# Shaping a minibinder against a thioredoxin-like fold

The target was a thioredoxin-like fold domain-containing protein from a Planctomycetia bacterium, possibly a single domain of it. Its site combined strands rich in hydrophobic side chains, neighbouring loops and a helix bearing positive charges.

Target sequence: MGRDNIKIDVLFLMRKSCTMCQDVLVKLTPYMENKVNIDFQIVDLDDKKSNYDKKNCAITPAIWVNDKMWYAGSVNMNRFEEKINQLINLE

Starting minibinder, 93 residues: SLIEEEAKRLFKTLFMAVEQFDNLEDLKDVLKTVFKKLKEMGVSLEEMLKAFKKVYKENPDIDKERLKKVLEEMPDDEYKEYAKALLDFLKNQ

Folding the sequences together gives this model.
Amino acid sequence: MGRDNIKIDVLFLMRKSCTMCQDVLVKLTPYMENKVNIDFQIVDLDDKKSNYDKKNCAITPAIWVNDKMWYAGSVNMNRFEEKINQLINLE
Amino acid sequence: SLIEEEAKRLFKTLFMAVEQFDNLEDLKDVLKTVFKKLKEMGVSLEEMLKAFKKVYKENPDIDKERLKKVLEEMPDDEYKEYAKALLDFLKNQ
């Protein structure tokens, strides 16, 4: 066995009316599907049924990682991936 | 008002970004999005400033210099009036 796997919580805040949100989600989803130590949640800010914390965040798209805001309004996918990989390697 | 409450939520989001972002370019994107939304909502300068002042008062430890810098670097003429109003307020604090 070897190392402790600290779970990385990635929260993507979006709205269905947000065109940029869809563009980011298309790129983000395949990257996340292959990461066993990532808990990826997609939350629609307009969905009243959501049980997830919307972080009092009023801007979409937004990415929160381990309760810290990494992006709001836009997402740099290359830098996001680099930062996630750095976080995984530090563990 | 509903407009004031949404404007306050937008500024609270901006303040979270000011505290947590590593670089100014990502922060400029947040600010641009805030101003775009305020304009879409028809928020007056007075309403915007009122909401900003309330959020600012609630966050006394905010990095004022970083706020001023991102406002000074707003490139879009479309949002200059909003940026100037906030800058004028911050410079008197």
């Amino acid at each position: 066995m070897g190392r402790d796997n600290i779970k990385i919580d990635v929260l993507f805040l979006m709205r269905k009316s947000c065109t940029m949100c869809q563009d980011v989600l298309v790129k983000l989803t395949p990257y996340m599907e292959n990461k066993v130590n990532i808990d990826f949640q997609i939350v629609d800010l307009d969905d009243k049924k959501s049980n997830y914390d919307k972080k009092n965040c009023a801007i979409t798209p937004a990415i929160w990682v381990n309760d810290k805001m990494w992006y709001a309004g836009s997402v740099n996918m290359n830098r996001f991936e680099e930062k996630i990989n750095q976080l995984i390697n530090l563990e | 008002s509903l407009i004031e409450e949404e404007a306050k939520r937008l500024f609270k989001t901006l303040f979270m970004a000011v505290e947590q972002f590593d670089n100014l370019e990502d922060l400029k994107d947040v600010l641009k999005t805030v101003f775009k939304k305020l304009k879409e909502m028809g928020v007056s300068l007075e309403e915007m400033l009122k909401a900003f002042k309330k959020v600012y008062k609630e966050n006394p430890d905010i990095d004022k210099e970083r706020l001023k810098k991102v406002l000074e670097e707003m490139p879009d003429d479309e949002y200059k009036e909003y940026a100037k109003a906030l800058l004028d307020f911050l410079k008197n604090q």

All structures and binding outcomes described here were computed, and none was measured.

In the starting model, binder helix 1 lay against target Ala58, Ile59, Trp64 and Met69. The following loop met the target strand at Met69, Trp70 and Tyr71, and helix 2 continued past target Ala72 and Ser74. Acidic binder residues faced target Arg79 and Lys83.

Each step applied several swaps to the parent sequence, meaning the best design so far. Residues belong to the binder unless marked as the target's.

## The central loop and its flanks

Step 1 made D26Q+V30Y. Asp26 had rested on target Tyr71 and formed a salt bridge with target Arg79, while Val30 touched target Ala72. With these swaps in place, the binder was predicted to fall far below the parent sequence. No reliable pose emerged, though lost charge pairing and crowding by tyrosine were both plausible causes.

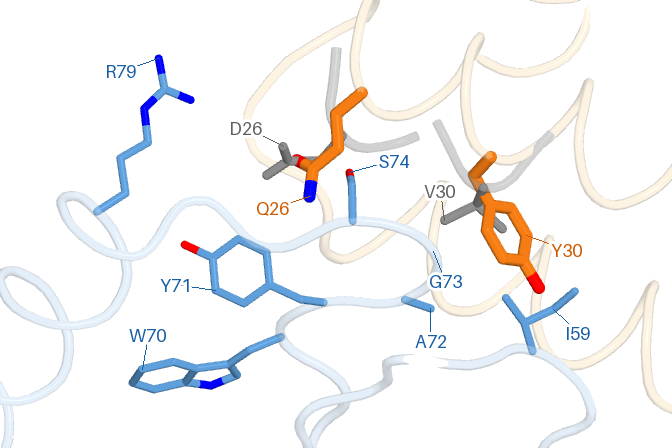
V30Y and D26Q near target Tyr71, Ala72 and Arg79, with old side chains gray, new ones orange and target residues blue. Here and below, any dashes link polar atoms that lie close in one sampled model; the description keeps to bonds found in a majority of the models.

Step 2 tried F21I+D29N. Phe21 had covered target Met69, Trp70 and Tyr71, and Asp29 had hydrogen-bonded to target Ser74. The prediction classed the pair as strongly affinity-reducing. The binder could not be placed with confidence, so neither swap could be singled out.

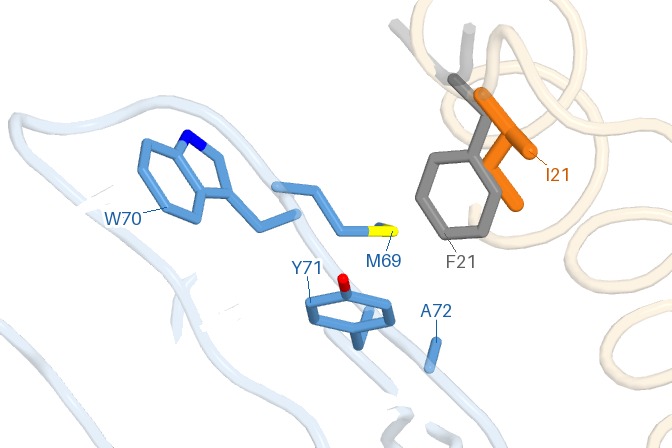
F21I laid onto the earlier pose, beside target Met69, Trp70 and Tyr71.

Step 3 introduced Q20W+F21W. Gln20 had hydrogen-bonded to the backbone of target Met69, beside the strand contacts of Phe21. The binder with both tryptophans was expected to underperform the parent sequence severely. Its pose was uncertain; adjacent indole rings may have been too bulky to lie along the strand.

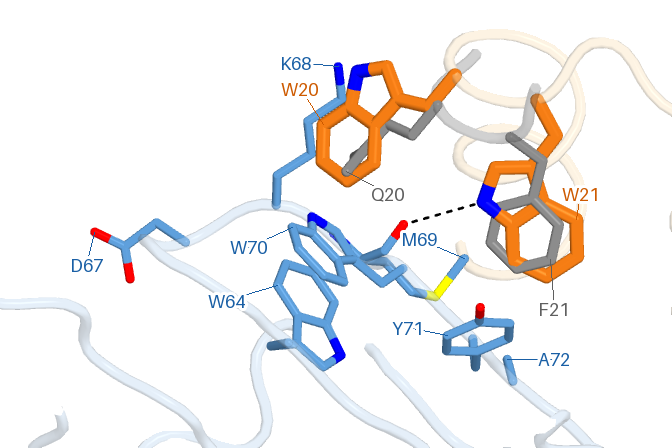
F21W and Q20W near target Trp64, Met69 and Tyr71.

Step 4 combined L10Q+M16F+Q20E+N23L. Leu10 had touched target Ala58, Met16 target Trp64 and Met69, and Gln20 target Met69, while Asn23 grazed target Arg79. With all four in place, predicted binding was far weaker than for the parent sequence. There was no dependable pose to explain the loss.

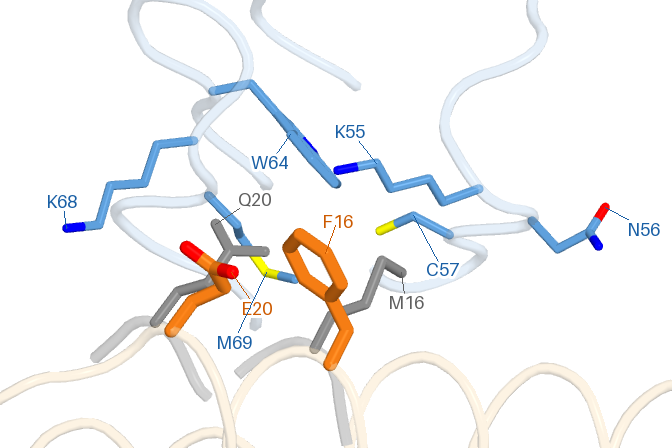
M16F and Q20E near target Trp64, Lys68 and Met69.

Step 5 made L10M+Q20W, replacing the leucine on target Ala58 and the glutamine bonded to target Met69. The pair was computed to be affinity-reducing. Met10 only brushed target Ala58 and Ile59. Trp20 lay against target Trp64, Lys68 and Met69 without the backbone hydrogen bond, and Met16 left target Met69. The added aromatic surface apparently did not repay these losses, and the starting design remained the parent sequence.

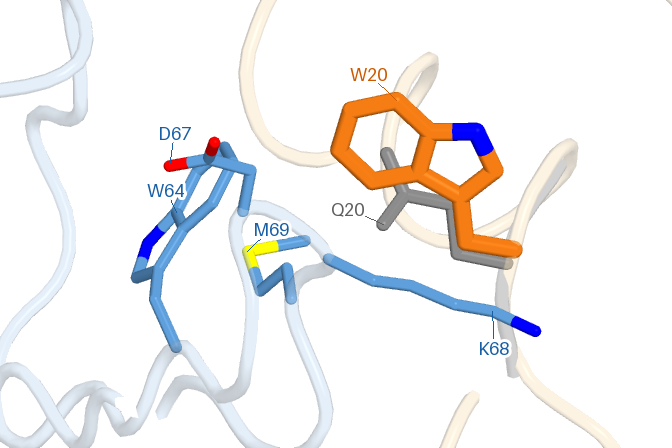
Q20W beside target Trp64, Lys68 and Met69.

## Helix 2 and the adjoining loop

Step 6 tried V30A+E65K. Val30 had sat against target Ala72, whereas Glu65, in helix 4, had no lasting target contact. The binder with these swaps was predicted to outbind the parent sequence, and both were kept. Ala30 still touched target Ala72, Phe21 now reached it too, and Val34 met target Ile59. A smaller residue may have let helix 2 settle closer, although Lys65 could have contributed from outside the interface.

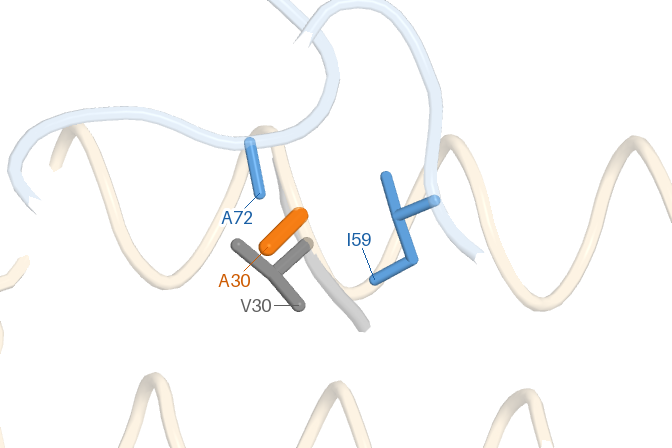
V30A near target Ile59 and Ala72.

Step 7 introduced N23Y+V34A. Asn23 had skimmed target Arg79, and Val34 had leaned on target Ile59. With this pair in place, the binder was expected to outperform the parent sequence, which it replaced. Tyr23 lay against target Arg79, and Ala34 retained target Ile59. Aromatic rings pair well with arginine's flat, charged group, making tyrosine a likely but unproven source of the gain.

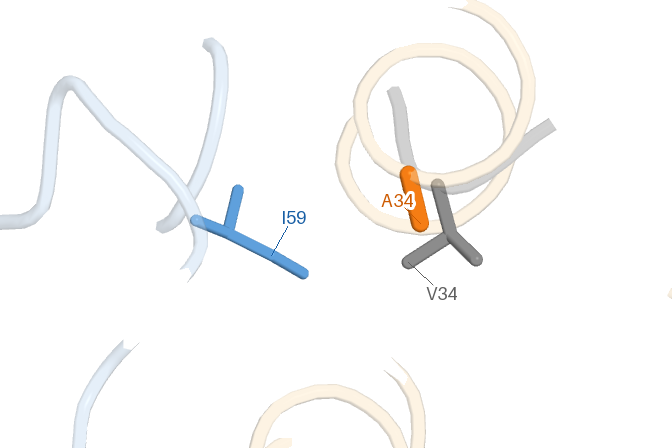
V34A beside target Ile59.

Step 8 made M16F+F21Y. Met16 had contacted target Trp64 and Met69, and Phe21 had spanned target Met69 through Ala72. The computed effect was a large reduction in affinity. No trustworthy pose was found. A rigid ring at position 16 or a hydroxyl buried at position 21 might have disturbed the fit.

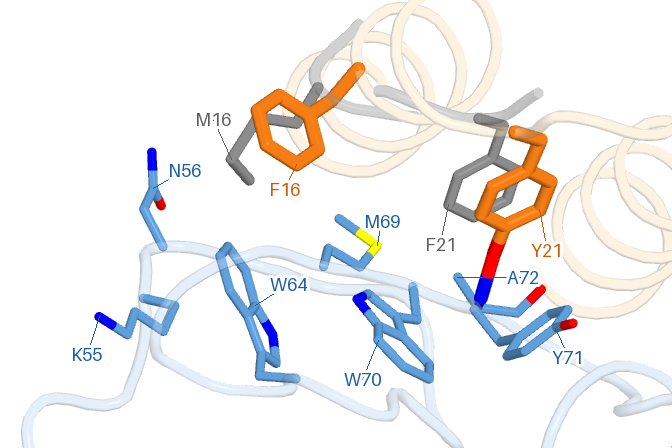
F21Y and M16F near target Trp64, Met69 and Tyr71.

## Around target Ala58 and Ile59

Step 9 tried L10N+T33N. Leu10 had touched target Ala58, and Thr33 target Ile59 and Gly73. The binder with both asparagines was predicted to underperform the parent sequence. Asn33 hydrogen-bonded to the backbone of target Gly73 but left target Ile59, and Asn10 made only glancing contact. Asp22 and Lys37 also gained polar contacts, suggesting that such bonds could not replace nonpolar packing here.

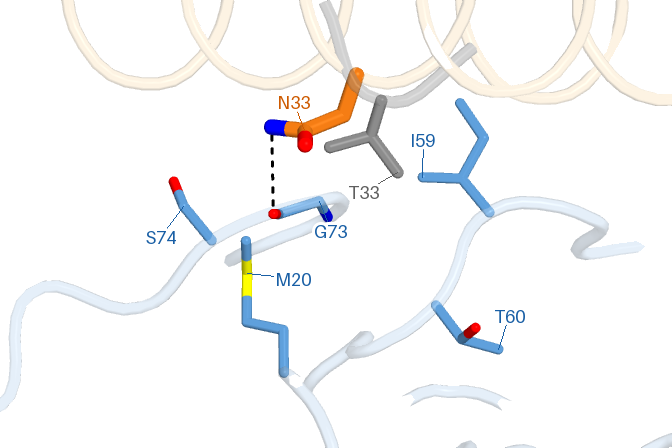
T33N near target Ile59, Gly73 and Ser74.

Step 10 combined R9A+L10V+F21I+L24D. Arg9 had grazed target Ala58, Leu10 had rested on it, Phe21 had covered the strand, and Leu24 had no persistent contact. With these swaps in place, the modelled binder outperformed the parent sequence, and all four were carried forward. Val10 met target Ile59, and Ile21 held target Met69, Trp70 and Tyr71. Thr13 gained a hydrogen bond to the backbone of target Asn56, and Asp22 a salt bridge to target Lys68, perhaps outweighing Glu6's lost pairing with target Arg15.

No swap could be credited alone. However, F21I had also appeared in step 2, so its acceptance here cast suspicion on D29N, albeit in a different background.

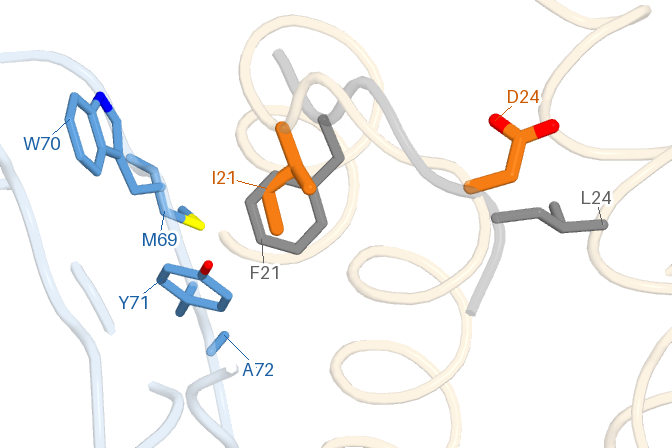
F21I and L24D, shown with target Met69, Trp70 and Tyr71.

Step 11 introduced M16Q+A34F. Met16 had lain on target Trp64, and Ala34 had just reached target Ile59. The pair was predicted to be strongly affinity-reducing. The binder shifted, neither new residue held a contact, and Ile21 lost target Trp70 and Tyr71. Phenylalanine may have displaced helix 2, or polar glutamine may have loosened helix 1.

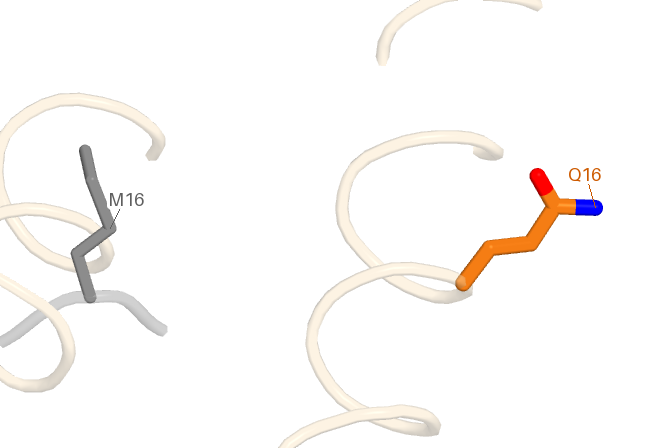
M16Q with the old binder laid onto the new pose, and no target residue near enough to draw.

## The charged edge and neighbouring surfaces

Step 12 made E6D+A17M+D22N+D26E. Glu6 had no stable contact, Ala17 touched target Met69, Asp22 paired with target Lys68 and Lys83, and Asp26 met target Tyr71 and Arg79. The binder with these swaps was expected to trail the parent sequence by a wide margin. Glu26 kept its salt bridge and Met17 reached target Ile59, but Asn22 offered only a hydrogen bond to target Lys68. Ile21 also lost target Trp70. Both the missing charge and the longer side chains could have been responsible.

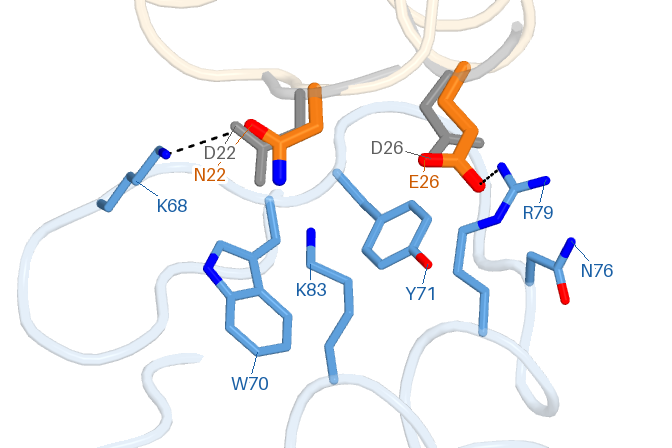
D26E and D22N near target Lys68, Arg79 and Lys83.

Step 13 tried M16Y+I21Y, replacing the methionine on target Trp64 and the isoleucine on target Met69, Trp70 and Tyr71. With both tyrosines in place, predicted binding fell far below that of the parent sequence. The pose was unresolved, as in step 8, suggesting that at least one position tolerated these rings poorly.

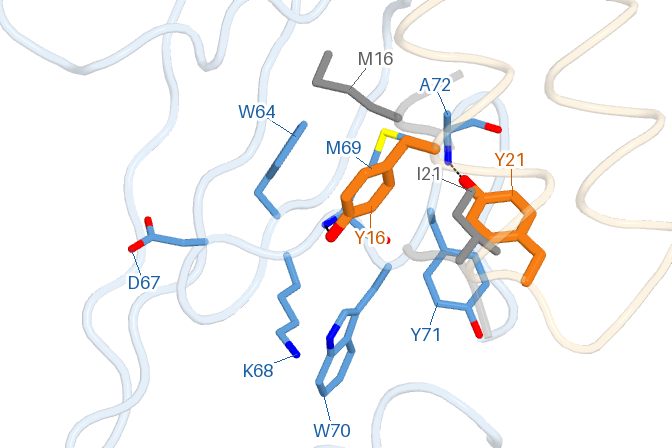
I21Y and M16Y near target Trp64, Met69 and Trp70.

Step 14 introduced A9M+K36I. Ala9 had brushed target Ala58, and Lys36 had rested on target Met20. The calculation rated the pair roughly affinity-neutral, and it was not kept. Met9 skimmed target Asn56 and Ala58, and Ile36 scarcely reached target Met20, so both positions appeared peripheral.

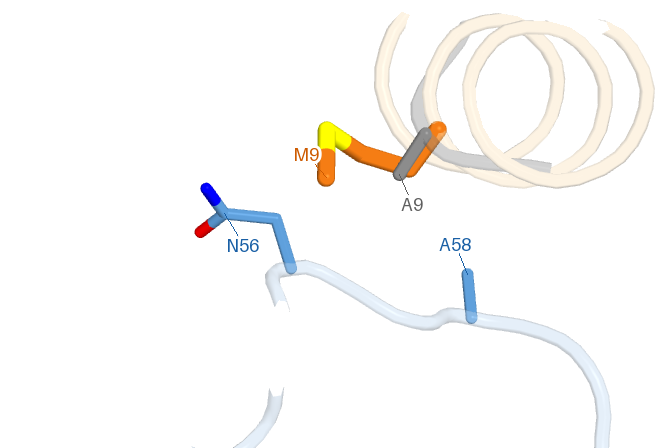
A9M near target Asn56 and Ala58.

Step 15 made Y23R+D26L. Tyr23 had lain against target Arg79 and Lys83, while Asp26 touched target Tyr71 and paired with target Arg79. The binder with these swaps was predicted to underperform the parent sequence. Leu26 retained target Tyr71 but could form no salt bridge, and Arg23 brought positive charge close to target Arg79. Repulsion had probably replaced attraction.

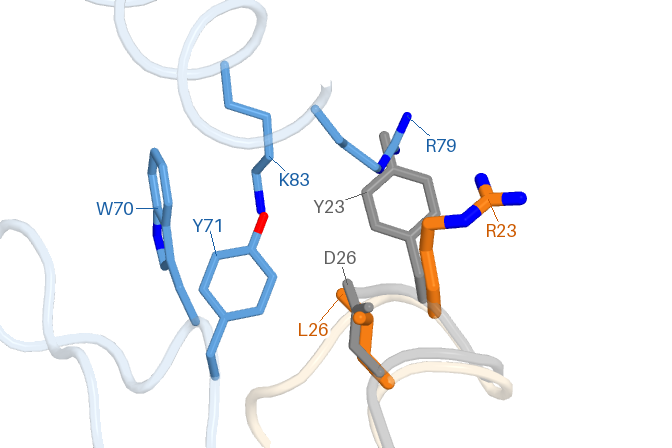
D26L and Y23R near target Tyr71, Arg79 and Lys83.

## The hydrophobic face and its rim

Step 16 tried A30L+K36I. Ala30 had shared a backbone-to-backbone hydrogen bond with target Ala72, and Lys36 had touched target Met20. With this pair in place, the binder about matched the parent sequence in the prediction and was set aside. Leu30 reached target Ile59, Met69 and Ala72, but Ile21 lost target Tyr71 and Ile36 held no contact. Gains and losses may have cancelled; position 30 evidently had room for more than alanine.

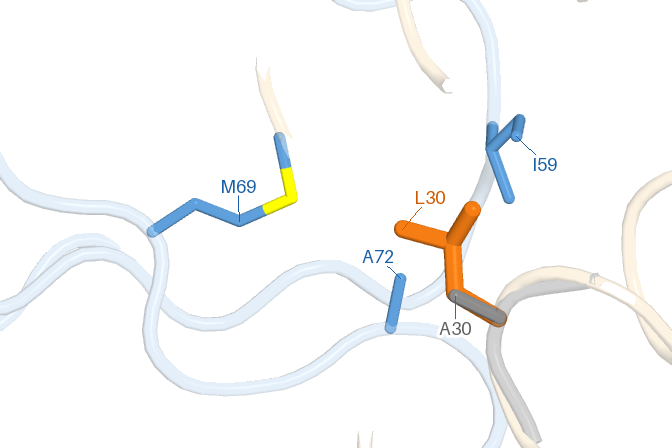
A30L near target Ile59, Met69 and Ala72.

Step 17 combined M16I+I21M+L38M+D77P. Met16 had touched target Trp64 and Ile21 the strand, while Leu38 and Asp77 lacked steady contacts. The set was computed to be about affinity-neutral and was not adopted. Ile16 met target Trp64 and Met69, and Met21 spanned target Met69 through Ala72. Medium-sized nonpolar side chains seemed able to substitute for one another here.

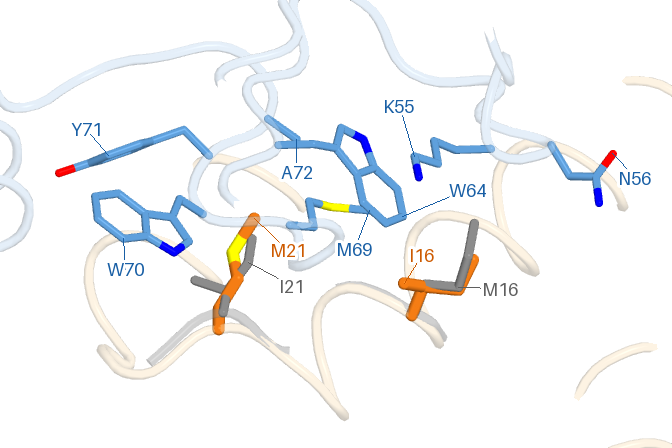
I21M and M16I near target Trp64, Met69 and Ala72.

Step 18 made V10L+A34V+Y82D+K91I. Val10 had rested on target Ile59 and Ala34 had grazed it; Tyr82 and Lys91 lay outside the interface. The binder with these swaps was expected to roughly match the parent sequence, which stayed unchanged. Leu10 and Val34 both contacted target Ile59. Restoring these starting residues cost little, hinting that the gains in steps 7 and 10 owed more to other swaps.

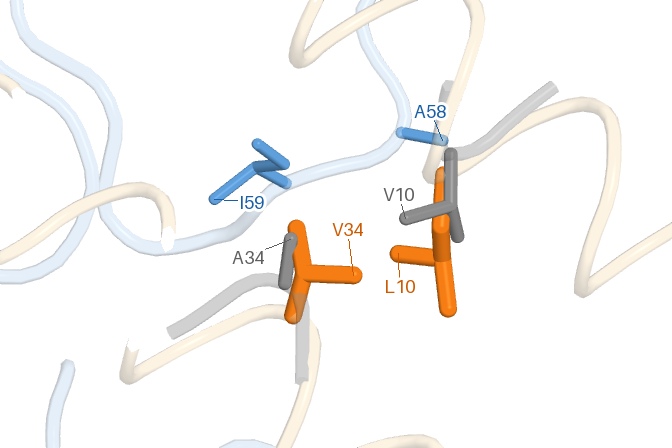
V10L and A34V beside target Ala58 and Ile59.

Step 19 introduced L14M+D22E. Leu14 had brushed target Ile59, and Asp22 had bridged target Lys68 and Lys83. With both swaps in place, predicted binding about equalled that of the parent sequence, and neither was kept. Met14 remained marginal, and Glu22 paired only with target Lys83, which may have been sufficient.

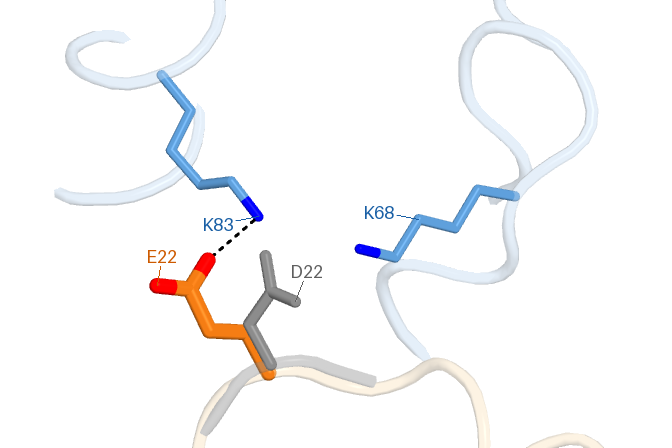
D22E near target Lys68 and Lys83.

## The interface as a whole

The best design came from step 10 and carried R9A+L10V+F21I+N23Y+L24D+V30A+V34A+E65K. It was predicted to bind far better than the start, through a confidently modelled interface.

Final sequence: SLIEEEAKAVFKTLFMAVEQIDYDEDLKDALKTAFKKLKEMGVSLEEMLKAFKKVYKENPDIDKKRLKKVLEEMPDDEYKEYAKALLDFLKNQ

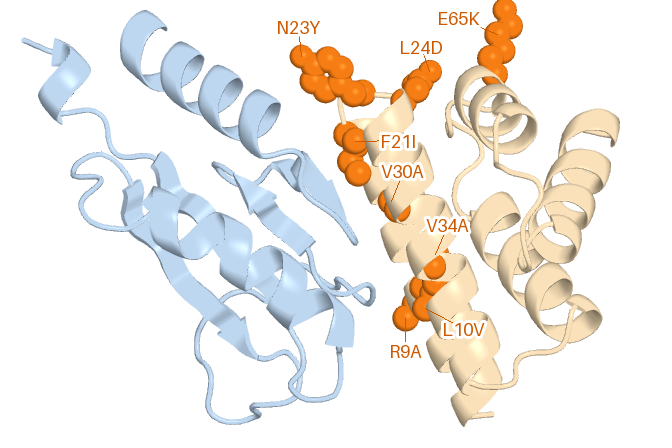
The final complex, with the target pale blue, the binder pale orange and side chains that differ from the start as orange spheres.

The predictions favored a moderately sized hydrophobic centre: methionine or isoleucine at binder position 16 against target Trp64, and isoleucine, methionine or phenylalanine at 21 along the strand. Around target Ile59 and Ala72, they favored valine or leucine at 10, alanine or leucine at 30, threonine at 33, and alanine or valine at 34.

The favored polar contacts joined Thr13 and Gln20 to the target backbone and Asp29 to target Ser74. Opposite target Lys68, Arg79 and Lys83, the preferred arrangement was an acid at 22, tyrosine at 23 and aspartate at 26.

Because swaps always came in groups, individual preferences remained inferences. Within that limit, the predictions favored avoiding aromatics or glutamine at 16, tyrosine or tryptophan at 21, aromatics at 30 and 34, amides at 10, replacement of Gln20, and loss of negative charge facing the target's basic edge.